How do you grip a greasy patch that is ringed with charges? That is the problem posed by this site on the bacterial flagellar biosynthesis regulator FlhF, where helices present leucine, valine and aromatic side chains among glutamates and arginines. A binder has to cover the nonpolar surface without cutting the charged groups off from water or a partner.

Here an antibody Fv is mutated step by step, with each design built on the current lead. None of these antibodies has been made or assayed, so all structures and binding effects are predictions.

Target sequence: MFNNPLKAYQAVESATLDGRALEASLLIKSAARMAAVQQNWDAPEREAMLDESLRYNLRLWTVFQAEMANKDNPIPAEIKRNLLSLSAFVDKRTFEAISYPEPAKLDILIAINRNIAAGLQPVSNSAVAP

Starting antibody: VH: EVKLQQSGAELARPGTSVKLSCKASGYILGFYLMQWIKQRPGQGLEWIGAVLSAFEVLRFSQKFKGKATLTADKSSSTAYMQLSSLSSEDSAVYFCARSSPLSLGGGITGMDYWGQGTSVTVSA VL: DIVMTQSQKFMSTSIGDRVSITCKASQNVGNSVAWYQQKPGQSPKLLIYSASTRYTGVPDRFIGSESGTDFTLTISNMQSEDLADYFCQQLYSWPRAFGAGTKLELK

Modelled complex:
């Protein structure tokens, strides 16, 4: 029986999360699953792991799209436009990664998730110079 | 229309287990947090735990770790809670309730849809 | 764990009154507080989220407010259908604890 590094990543979660912290942790978890596929590209189970990681990420971005339609979650218009644009790109890159798998194709998906997650996390210092 | 339909009342003996169900319709079950809440007669609401099954997220109140097991079945759109090693303290009404996992810069909405509750009675 | 304290278990009121139900968090939870109404034999209903935002369909006589770790649900012009149990809940961290509840009764 092979140890699956993806399962080890799935076992690491923060114990203190609010709603925005949960969003960030889901984005980071999805990025970590894609990164695990990159680091284990030659694993015998790579095809299944790639499919699972990309589908996980698509489900997350589908929930983002659904929440933009939720009238009880007043998303600022600028954020909505940016998320719709990113969602379209995530769909396109996912198709490209499924059609012609290469580890480098995951880089931008991982980066998008990490960057969005960083913007959702609380900051310890609110003094920011533009 | 979003609806949560819970299973019927349970009468159980001490030391046994029961499995409660919560059938979701009008949305994709695994894309929203499914939360479980206990209410003993004349008592307040006690948060048990939550599952976000499409994203493999599971959370429990410390009191209910080992007591409650939370699962979901995508094909039937049904969430389950199993209560083990039942005692008289487990006699209560149990609710399922959903909430959005995401705020996207808005507020956290809380539990917007609730099931009707399932009464569990553990005979002494 | 964060404790949400509703110090008044019962509150007596009259139709038409202004009633304030309080809830204190044991630590800073920002505005991540929700309020629920529960009538006898029914499931709870969401009234307020983000401390002060009314959920869809909730009458405007229900007013949520906050000051530090103190949260208040105010019912202006109390109606007979407002006689119920009221619970606060923090949504800041896990576990997402409820207050013990406040039962609103007629004098």
């Amino acid at each position: 029986m092979f140890n699956n590094p993806l399962k080890a990543y799935q076992a690491v979660e923060s114990a203190t999360l609010d709603g925005r912290a949960l969003e960030a942790s889901l984005l980071i978890k999805s990025a970590a699953r894609m990164a695990a596929v990159q680091q284990n590209w030659d694993a015998p189970e790579r095809e299944a792991m790639l499919d699972e990681s990309l589908r996980y990420n698509l489900r997350l971005w589908t929930v983002f799209q659904a929440e933009m339609a939720n009238k009880d979650n007043p998303i600022p218009a600028e954020i909505k436009r940016n998320l719709l644009s990113l969602s379209a790109f995530v769909d396109k890159r996912t198709f490209e990664a499924i059609s012609y798998p290469e580890p480098a194709k995951l880089d931008i998906l991982i980066a998008i998730n990490r960057n969005i997650a960083a913007g959702l996390q609380p900051v310890s210092n609110s003094a920011v110079a533009p | 229309e979003v609806k949560l339909q819970q299973s019927g009342a349970e009468l159980a003996r001490p030391g046994t287990s029961v499995k409660l169900s919560c059938k979701a319709s009008g949305y994709i079950l695994g894309f929203y947090l499914m939360q479980w809440i206990k209410q003993r007669p004349g008592q307040g609401l006690e948060w048990i735990g939550a599952v976000l099954s499409a994203f493999e997220v599971l959370r429990f109140s410390q009191k209910f770790k080992g007591k409650a097991t939370l699962t979901a079945d995508k094909s039937s759109s049904t969430a389950y809670m199993q209560l083990s090693s039942l005692s008289s303290e487990d006699s209560a009404v149990y609710f399922c309730a959903r909430s959005s996992p995401l705020s996207l810069g808005g507020g956290i909405t809380g539990m917007d849809y609730w099931g009707q509750g399932t009464s569990v009675t553990v005979s002494a | 764990d964060i404790v949400m304290t509703q110090s008044q278990k019962f509150m007596s009121t009259s139709i038409g009154d202004r009633v304030s139900i309080t809830c204190k968090a044991s630590q800073n939870v920002g505005n991540s507080v929700a309020w629920y109404q529960q009538k006898p034999g029914q499931s709870p209903k969401l009234l307020i989220y983000s401390a002060s935002t009314r959920y869809t369909g909730v009458p405007d006589r229900f007013i949520g407010s906050e000051s530090g770790t103190d949260f208040t649900l105010t019912i202006s012009n109390m109606q007979s259908e407002d006689l119920a149990d009221y619970f606060c809940q923090q949504l800041y961290s896990w576990p997402r604890a409820f207050g013990a509840g406040t039962k609103l009764e007629l004098k």

H: and L: mark the antibody's heavy and light chains, and residues without a prefix belong to the target. Numbering runs sequentially along each chain and follows no antibody scheme.

## An acid in the framework

What does L:Tyr49Glu do? Predicted binding is reduced. In the starting antibody, this framework tyrosine hydrogen-bonds to the backbone of Asp72. Glutamate is shorter and would bring a negative charge toward an acidic residue. That may be the cost, although the mutant cannot be placed reliably on the target.

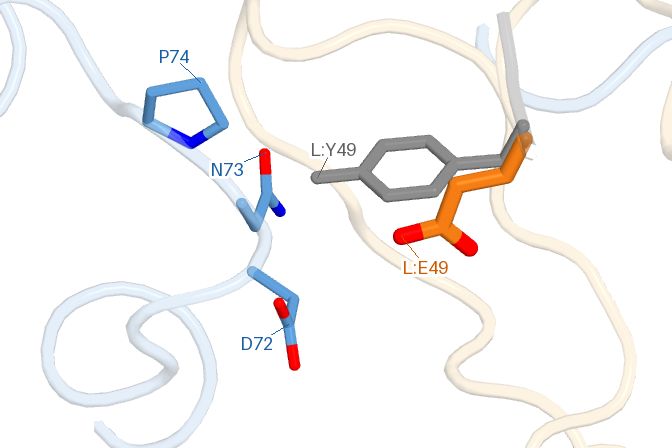
L:Tyr49Glu is overlaid on the earlier pose near Asp72, Asn73 and Pro74, with the old side chain gray, the new one orange and target residues blue. Dashes in these pictures mark polar contacts in a single prediction; only those that persist from model to model count as bonds in the text.

## Two smaller residues in CDR-H3

How does H:Leu102Thr + H:Leu104Gly fare? Predicted affinity decreases sharply. H:Leu102 rests against Glu23, Val63 and Phe64, while H:Leu104 nestles among Phe64, Met68, Ile75 and Leu83. Threonine and glycine remove much of that hydrocarbon, and no trustworthy binding mode emerges. Lost nonpolar burial is a likely cause, but the blame cannot be divided between the two.

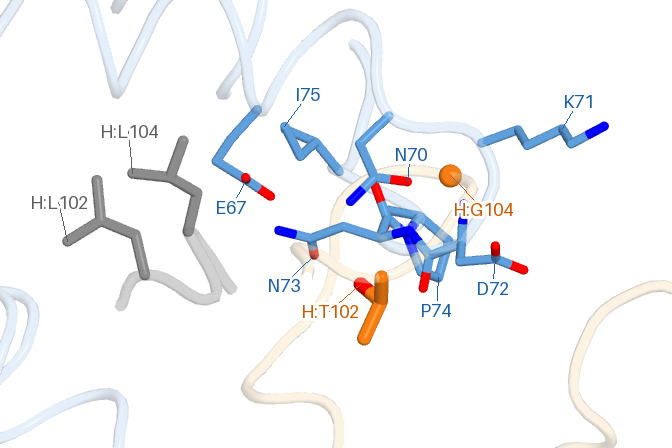
H:Leu102Thr + H:Leu104Gly is laid onto the earlier pose, with Glu67 and the stretch from Asn70 to Ile75.

## Proline at H:102

What about H:Leu102Pro alone? Predicted binding is improved, and this design becomes the current lead. Proline keeps the contact with Glu23 but trades Val63 and Phe64 for Leu26.

The antibody also shifts. H:Pro101 and H:Ser103 settle against Glu67 and H:Leu104 reaches Leu120, while hydrogen bonds from H:Ser100 to Glu67 and from the H:Ser103 side chain to Glu23 disappear. Because proline's ring restricts the backbone, it may hold CDR-H3 in a shape that seats its neighbors well.

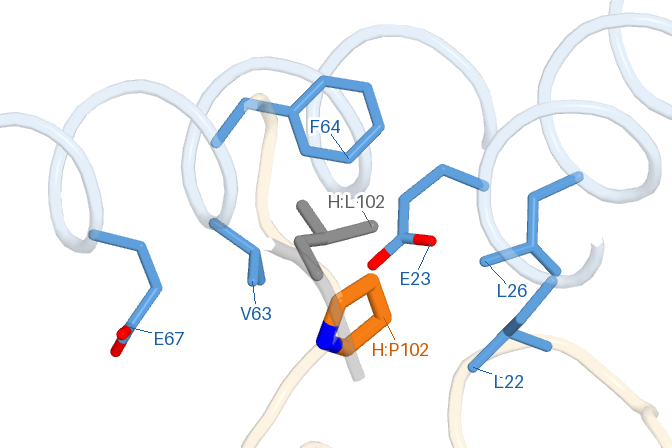
H:Leu102Pro is shown with Glu23, Leu26, Val63, Phe64 and Glu67.

## Two larger residues in CDR-H3

What follows from H:Leu104Phe + H:Gly106Leu? The calculation strongly disfavors the pair. In the current lead, H:Leu104 sits among Trp61, Phe64, Leu83 and Leu120, and the H:Gly106 backbone hydrogen-bonds to Arg20. A phenyl ring may crowd that pocket, or leucine may hinder a turn that glycine allows. The mutant's placement is too uncertain to tell.

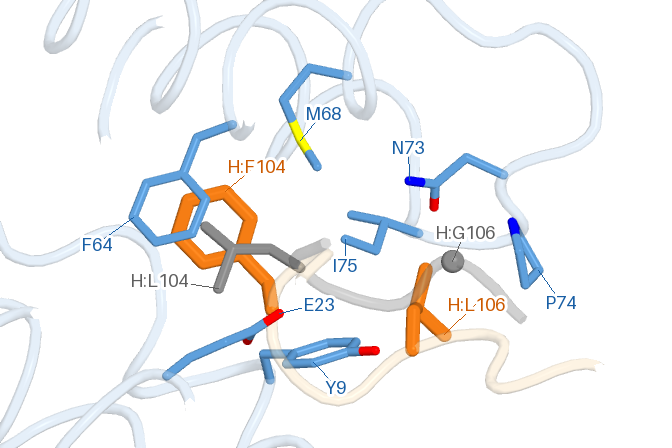
H:Leu104Phe + H:Gly106Leu appears with Glu23, Phe64, Met68 and Ile75.

## Threonine and tryptophan

Does H:Glu56Thr + L:Tyr49Trp help? No, the predicted effect is strongly negative. H:Glu56, in CDR-H2, forms a salt bridge with Arg33 and a backbone hydrogen bond with Lys29, whereas L:Tyr49 now has no steady partner. Neutral threonine cannot replace the salt bridge, but with no dependable structure, the bulky tryptophan remains a suspect too.

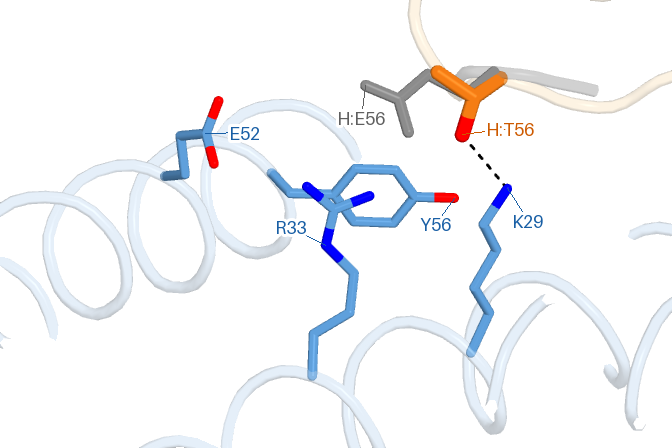
H:Glu56Thr is drawn with Lys29, Arg33, Glu52 and Tyr56.

## An aspartate in each chain

How does the site respond to H:Pro102Asp + L:Tyr92Asp? Predicted binding is greatly reduced. H:Pro102 lies against Glu23 and Leu26, and L:Tyr92 of CDR-L3 against Gly19 and Pro122. The new contacts are unresolved, but burying a carboxylate is costly, and one at H:102 could also repel Glu23.

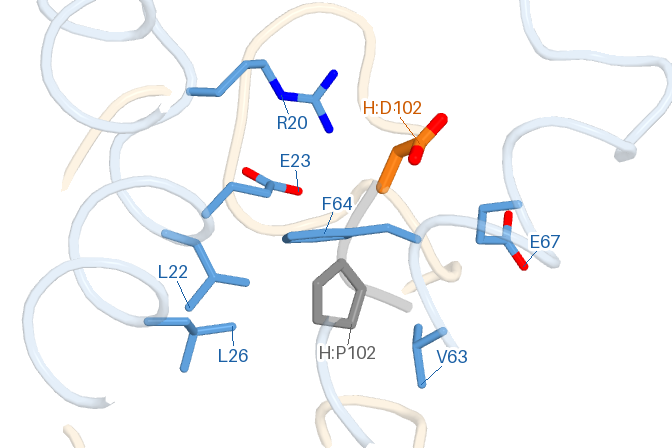
H:Pro102Asp is superimposed on the earlier pose near Glu23, Leu26 and Glu67.

## Lysine and serine

Where does H:Ile108Lys + L:Asn31Ser take the design? Predicted affinity increases, and both mutations join the current lead. Isoleucine at this CDR-H3 position leans on Arg20, while lysine forms a salt bridge with Glu23. Position L:31, in CDR-L1, has no lasting target contact before or after. The new charge pair is the more plausible explanation, though neither mutation is tried alone.

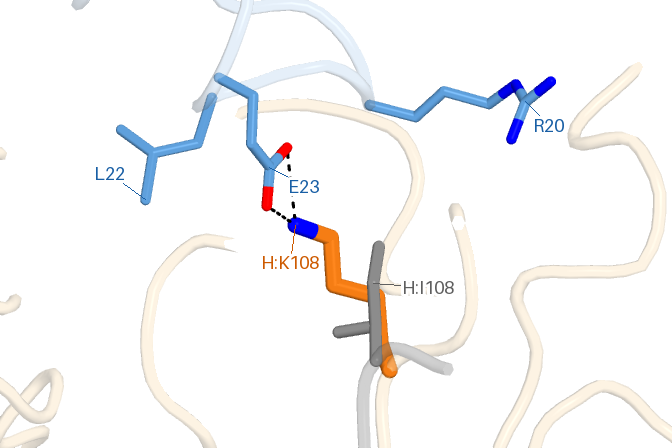
H:Ile108Lys is shown beside Arg20, Leu22 and Glu23.

## Two phenylalanines

Is H:Pro102Phe + L:Trp94Phe a good trade? It is disfavored by the calculation. H:Phe102 keeps proline's partners and adds Leu22, Leu60, Val63 and Phe64, while L:94 in CDR-L3 merely goes from grazing Leu22 to grazing Asp18.

However, the antibody moves. It gains some polar contacts, including a salt bridge from H:Glu56 to Lys29, but H:Pro101 and H:Ser103 no longer rest on Glu67. How the whole loop sits may matter more than how much one side chain touches.

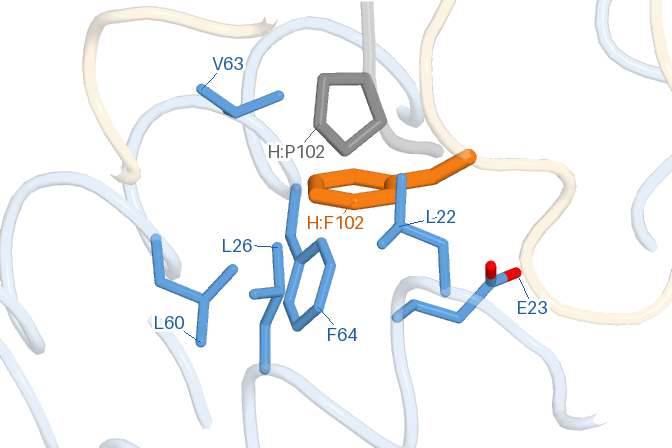
H:Pro102Phe appears among Leu22, Glu23, Leu26, Leu60, Val63 and Phe64.

## An amide at H:55

What happens with H:Phe55Asn in CDR-H2? Predicted affinity decreases steeply. The phenylalanine fits among Leu26, Tyr56, Arg59, Leu60 and Val63, with backbone hydrogen bonds to Lys29 and Tyr56. Small, polar asparagine exchanges all this for a hydrogen bond to Ser25. The antibody repositions, and H:Ala54 and H:Glu56 lose their bonds to Arg59, Lys29 and Arg33, suggesting that the ring anchors this whole segment.

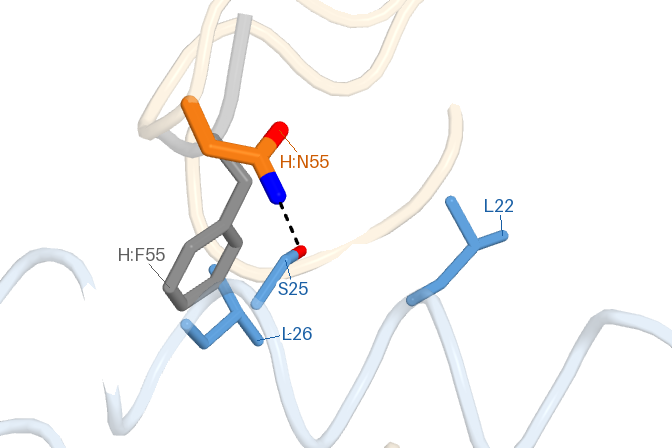
H:Phe55Asn is shown near Leu22, Ser25 and Leu26, with the old binder laid onto the new pose.

## A charge reversal and another proline

What is the effect of H:Glu56Lys + H:Ser103Pro? Predicted binding is much reduced. Lysine puts a positive charge where H:Glu56 pairs with Arg33. H:Ser103 touches Glu67 and hydrogen-bonds to Glu23 through its backbone, which proline would stiffen and deprive of its amide hydrogen. Either could be damaging, and the calculation finds no convincing complex to distinguish them.

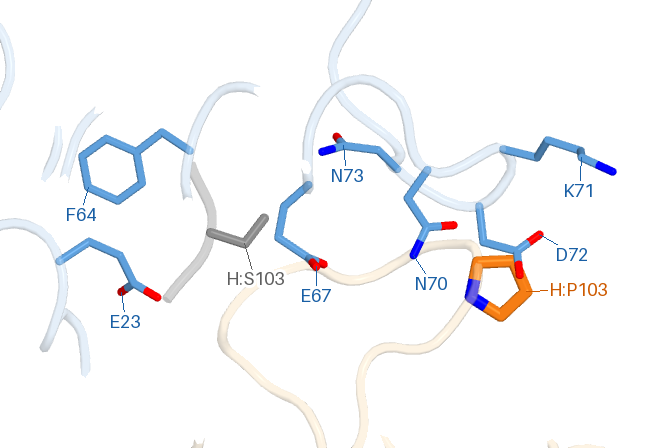
H:Ser103Pro is overlaid on the earlier pose with Glu23, Phe64 and Glu67.

## Methionine at H:55

How does H:Phe55Met compare with the current lead? The predicted effect is negative, though milder than with asparagine. Methionine still meets Leu26, Tyr56, Arg59 and Leu60, but loses Val63. Its backbone bond to Lys29 also goes, as does that of H:Glu56. Although H:Pro102 picks up Val63 and Phe64, a flexible nonpolar chain seems only a partial substitute for the flat ring.

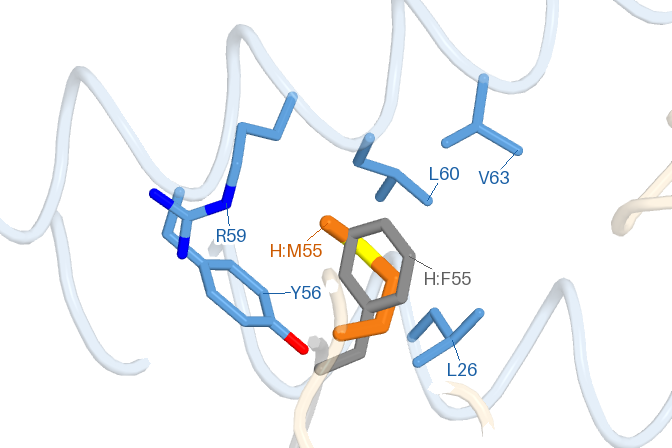
H:Phe55Met is drawn among Leu26, Tyr56, Arg59, Leu60 and Val63.

## Glutamate and glutamine

What comes of H:Leu104Glu + L:Ser93Gln? This design is heavily disfavored by the calculation. H:Leu104 contacts Phe64 and Leu83 in the current lead, while L:Ser93 has no regular contact with the target. No clear pose is found for the mutant, but the likelier problem is glutamate, which would have to shed its water to enter that nonpolar pocket.

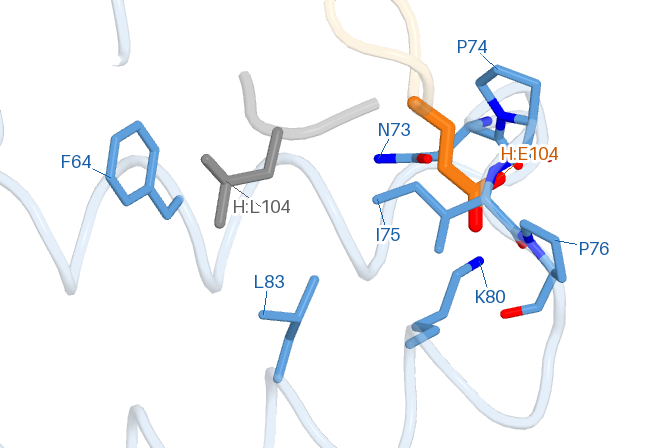
H:Leu104Glu is placed on the earlier pose near Phe64, Ile75, Lys80 and Leu83.

## Isoleucine and glutamine

Does the site prefer H:Pro102Ile + L:Ser32Gln? No, predicted affinity decreases. Isoleucine keeps Glu23 and swaps Leu26 for Val63, Phe64 and Glu67, while neither residue at L:32 engages the target steadily. The shifted antibody gains a hydrogen bond from L:Thr56 to Asp72, but H:Pro101 and H:Ser103 again come off Glu67. This echoes the design with H:Phe102 and fits a loop-shaping role for proline.

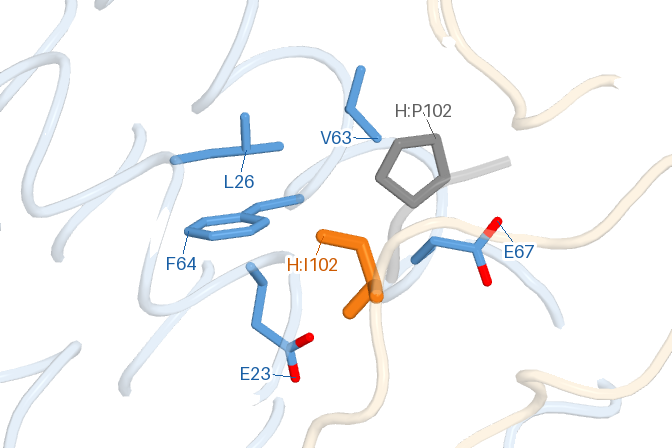
H:Pro102Ile is shown with Glu23, Leu26, Val63, Phe64 and Glu67.

## Arginine and alanine

How about H:Leu104Arg + H:Gly105Ala? The predicted effect is large and negative. Arginine brings a long, charged side chain to leucine's place beside Phe64 and Leu83. Alanine adds a methyl group where H:Gly105 skims the target loop from Asn73 to Ile75. Buried charge and crowding are both plausible, but the modelled complex is too doubtful to confirm either.

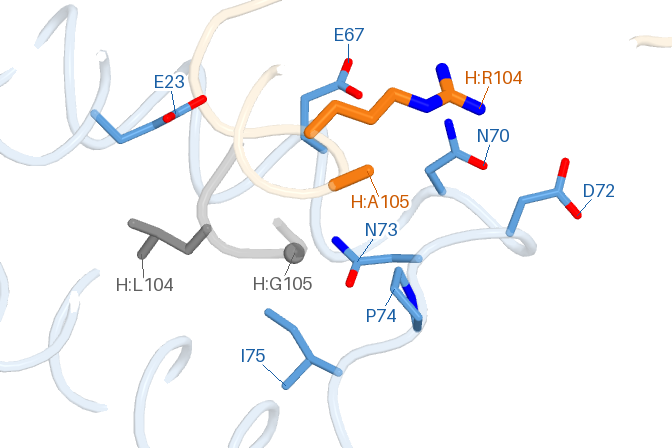
H:Leu104Arg + H:Gly105Ala is laid over the earlier pose with Glu67, Asn73, Pro74 and Ile75.

## Tryptophan in CDR-L3

What does L:Leu91Trp bring? Predicted binding is essentially unchanged, so the current lead keeps its leucine. That leucine makes no consistent contact, and even tryptophan only brushes Gly19. The position probably lies too near the edge of the interface for the added bulk to count.

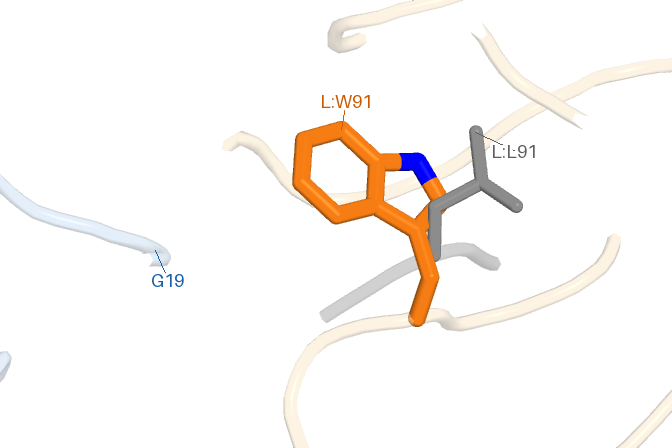
L:Leu91Trp is drawn with Gly19.

## Two threonines

How does H:Ile28Thr + H:Gly107Thr turn out? The calculation favors it, making it the current lead. Position H:28, in CDR-H1, has no stable target contact in either form. At H:107, glycine has none either, and threonine only just reaches Arg20 and Pro74. These contacts do not explain the gain, and neither mutation can be credited separately.

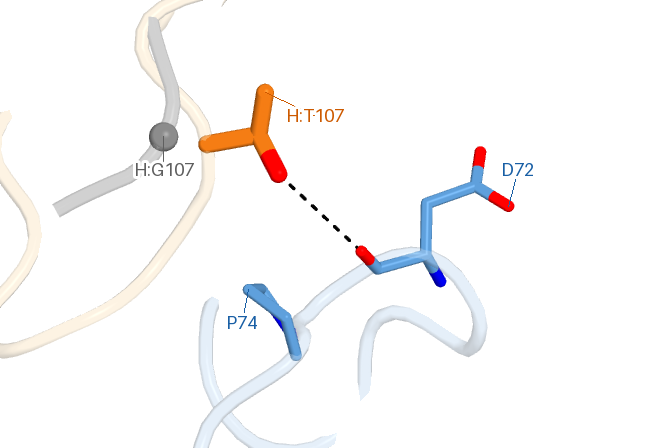
H:Gly107Thr appears with Asp72 and Pro74.

## What this site asks of a binder

The best design overall carries H:Ile28Thr + H:Leu102Pro + H:Gly107Thr + H:Ile108Lys + L:Asn31Ser. Its predicted binding is greatly improved over the start, and its interface is modelled with confidence.

Final antibody: VH: EVKLQQSGAELARPGTSVKLSCKASGYTLGFYLMQWIKQRPGQGLEWIGAVLSAFEVLRFSQKFKGKATLTADKSSSTAYMQLSSLSSEDSAVYFCARSSPPSLGGTKTGMDYWGQGTSVTVSA VL: DIVMTQSQKFMSTSIGDRVSITCKASQNVGSSVAWYQQKPGQSPKLLIYSASTRYTGVPDRFIGSESGTDFTLTISNMQSEDLADYFCQQLYSWPRAFGAGTKLELK

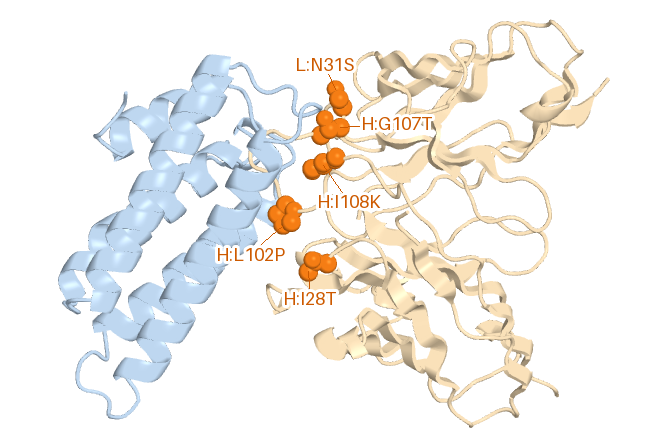
The whole final complex shows the target in pale blue and the binder in pale orange, with side chains that differ from the start as orange spheres.

The predictions favor two nonpolar anchors on the heavy chain. One is H:Phe55, set among Leu26, Tyr56, Arg59, Leu60 and Val63, where the ring is preferred to methionine and strongly preferred to asparagine. The other is H:Leu104, which ends up against Trp61, Phe64, Leu83 and Ile116. A medium-sized aliphatic side chain appears to suit this pocket, since designs with glycine, phenylalanine or a charge there are all strongly disfavored, though each carries a second mutation.

At H:102 the predictions favor proline, probably for the loop shape that lays H:Pro101 and H:Ser103 against Glu67. Around the rim they favor complementary charges, with the caveat that the evidence comes from paired mutations. Acidic H:Glu56 meets Arg33. Basic H:Lys108 pairs with Glu23 when introduced, although in the final model it hydrogen-bonds to the Gly19 backbone instead. The light chain contributes little direct contact beyond L:Tyr92 on Gly19.

On these predictions, avoid putting polar or charged groups at the anchors, removing the acid that faces Arg33, or giving up the proline at H:102 simply to touch more of the target.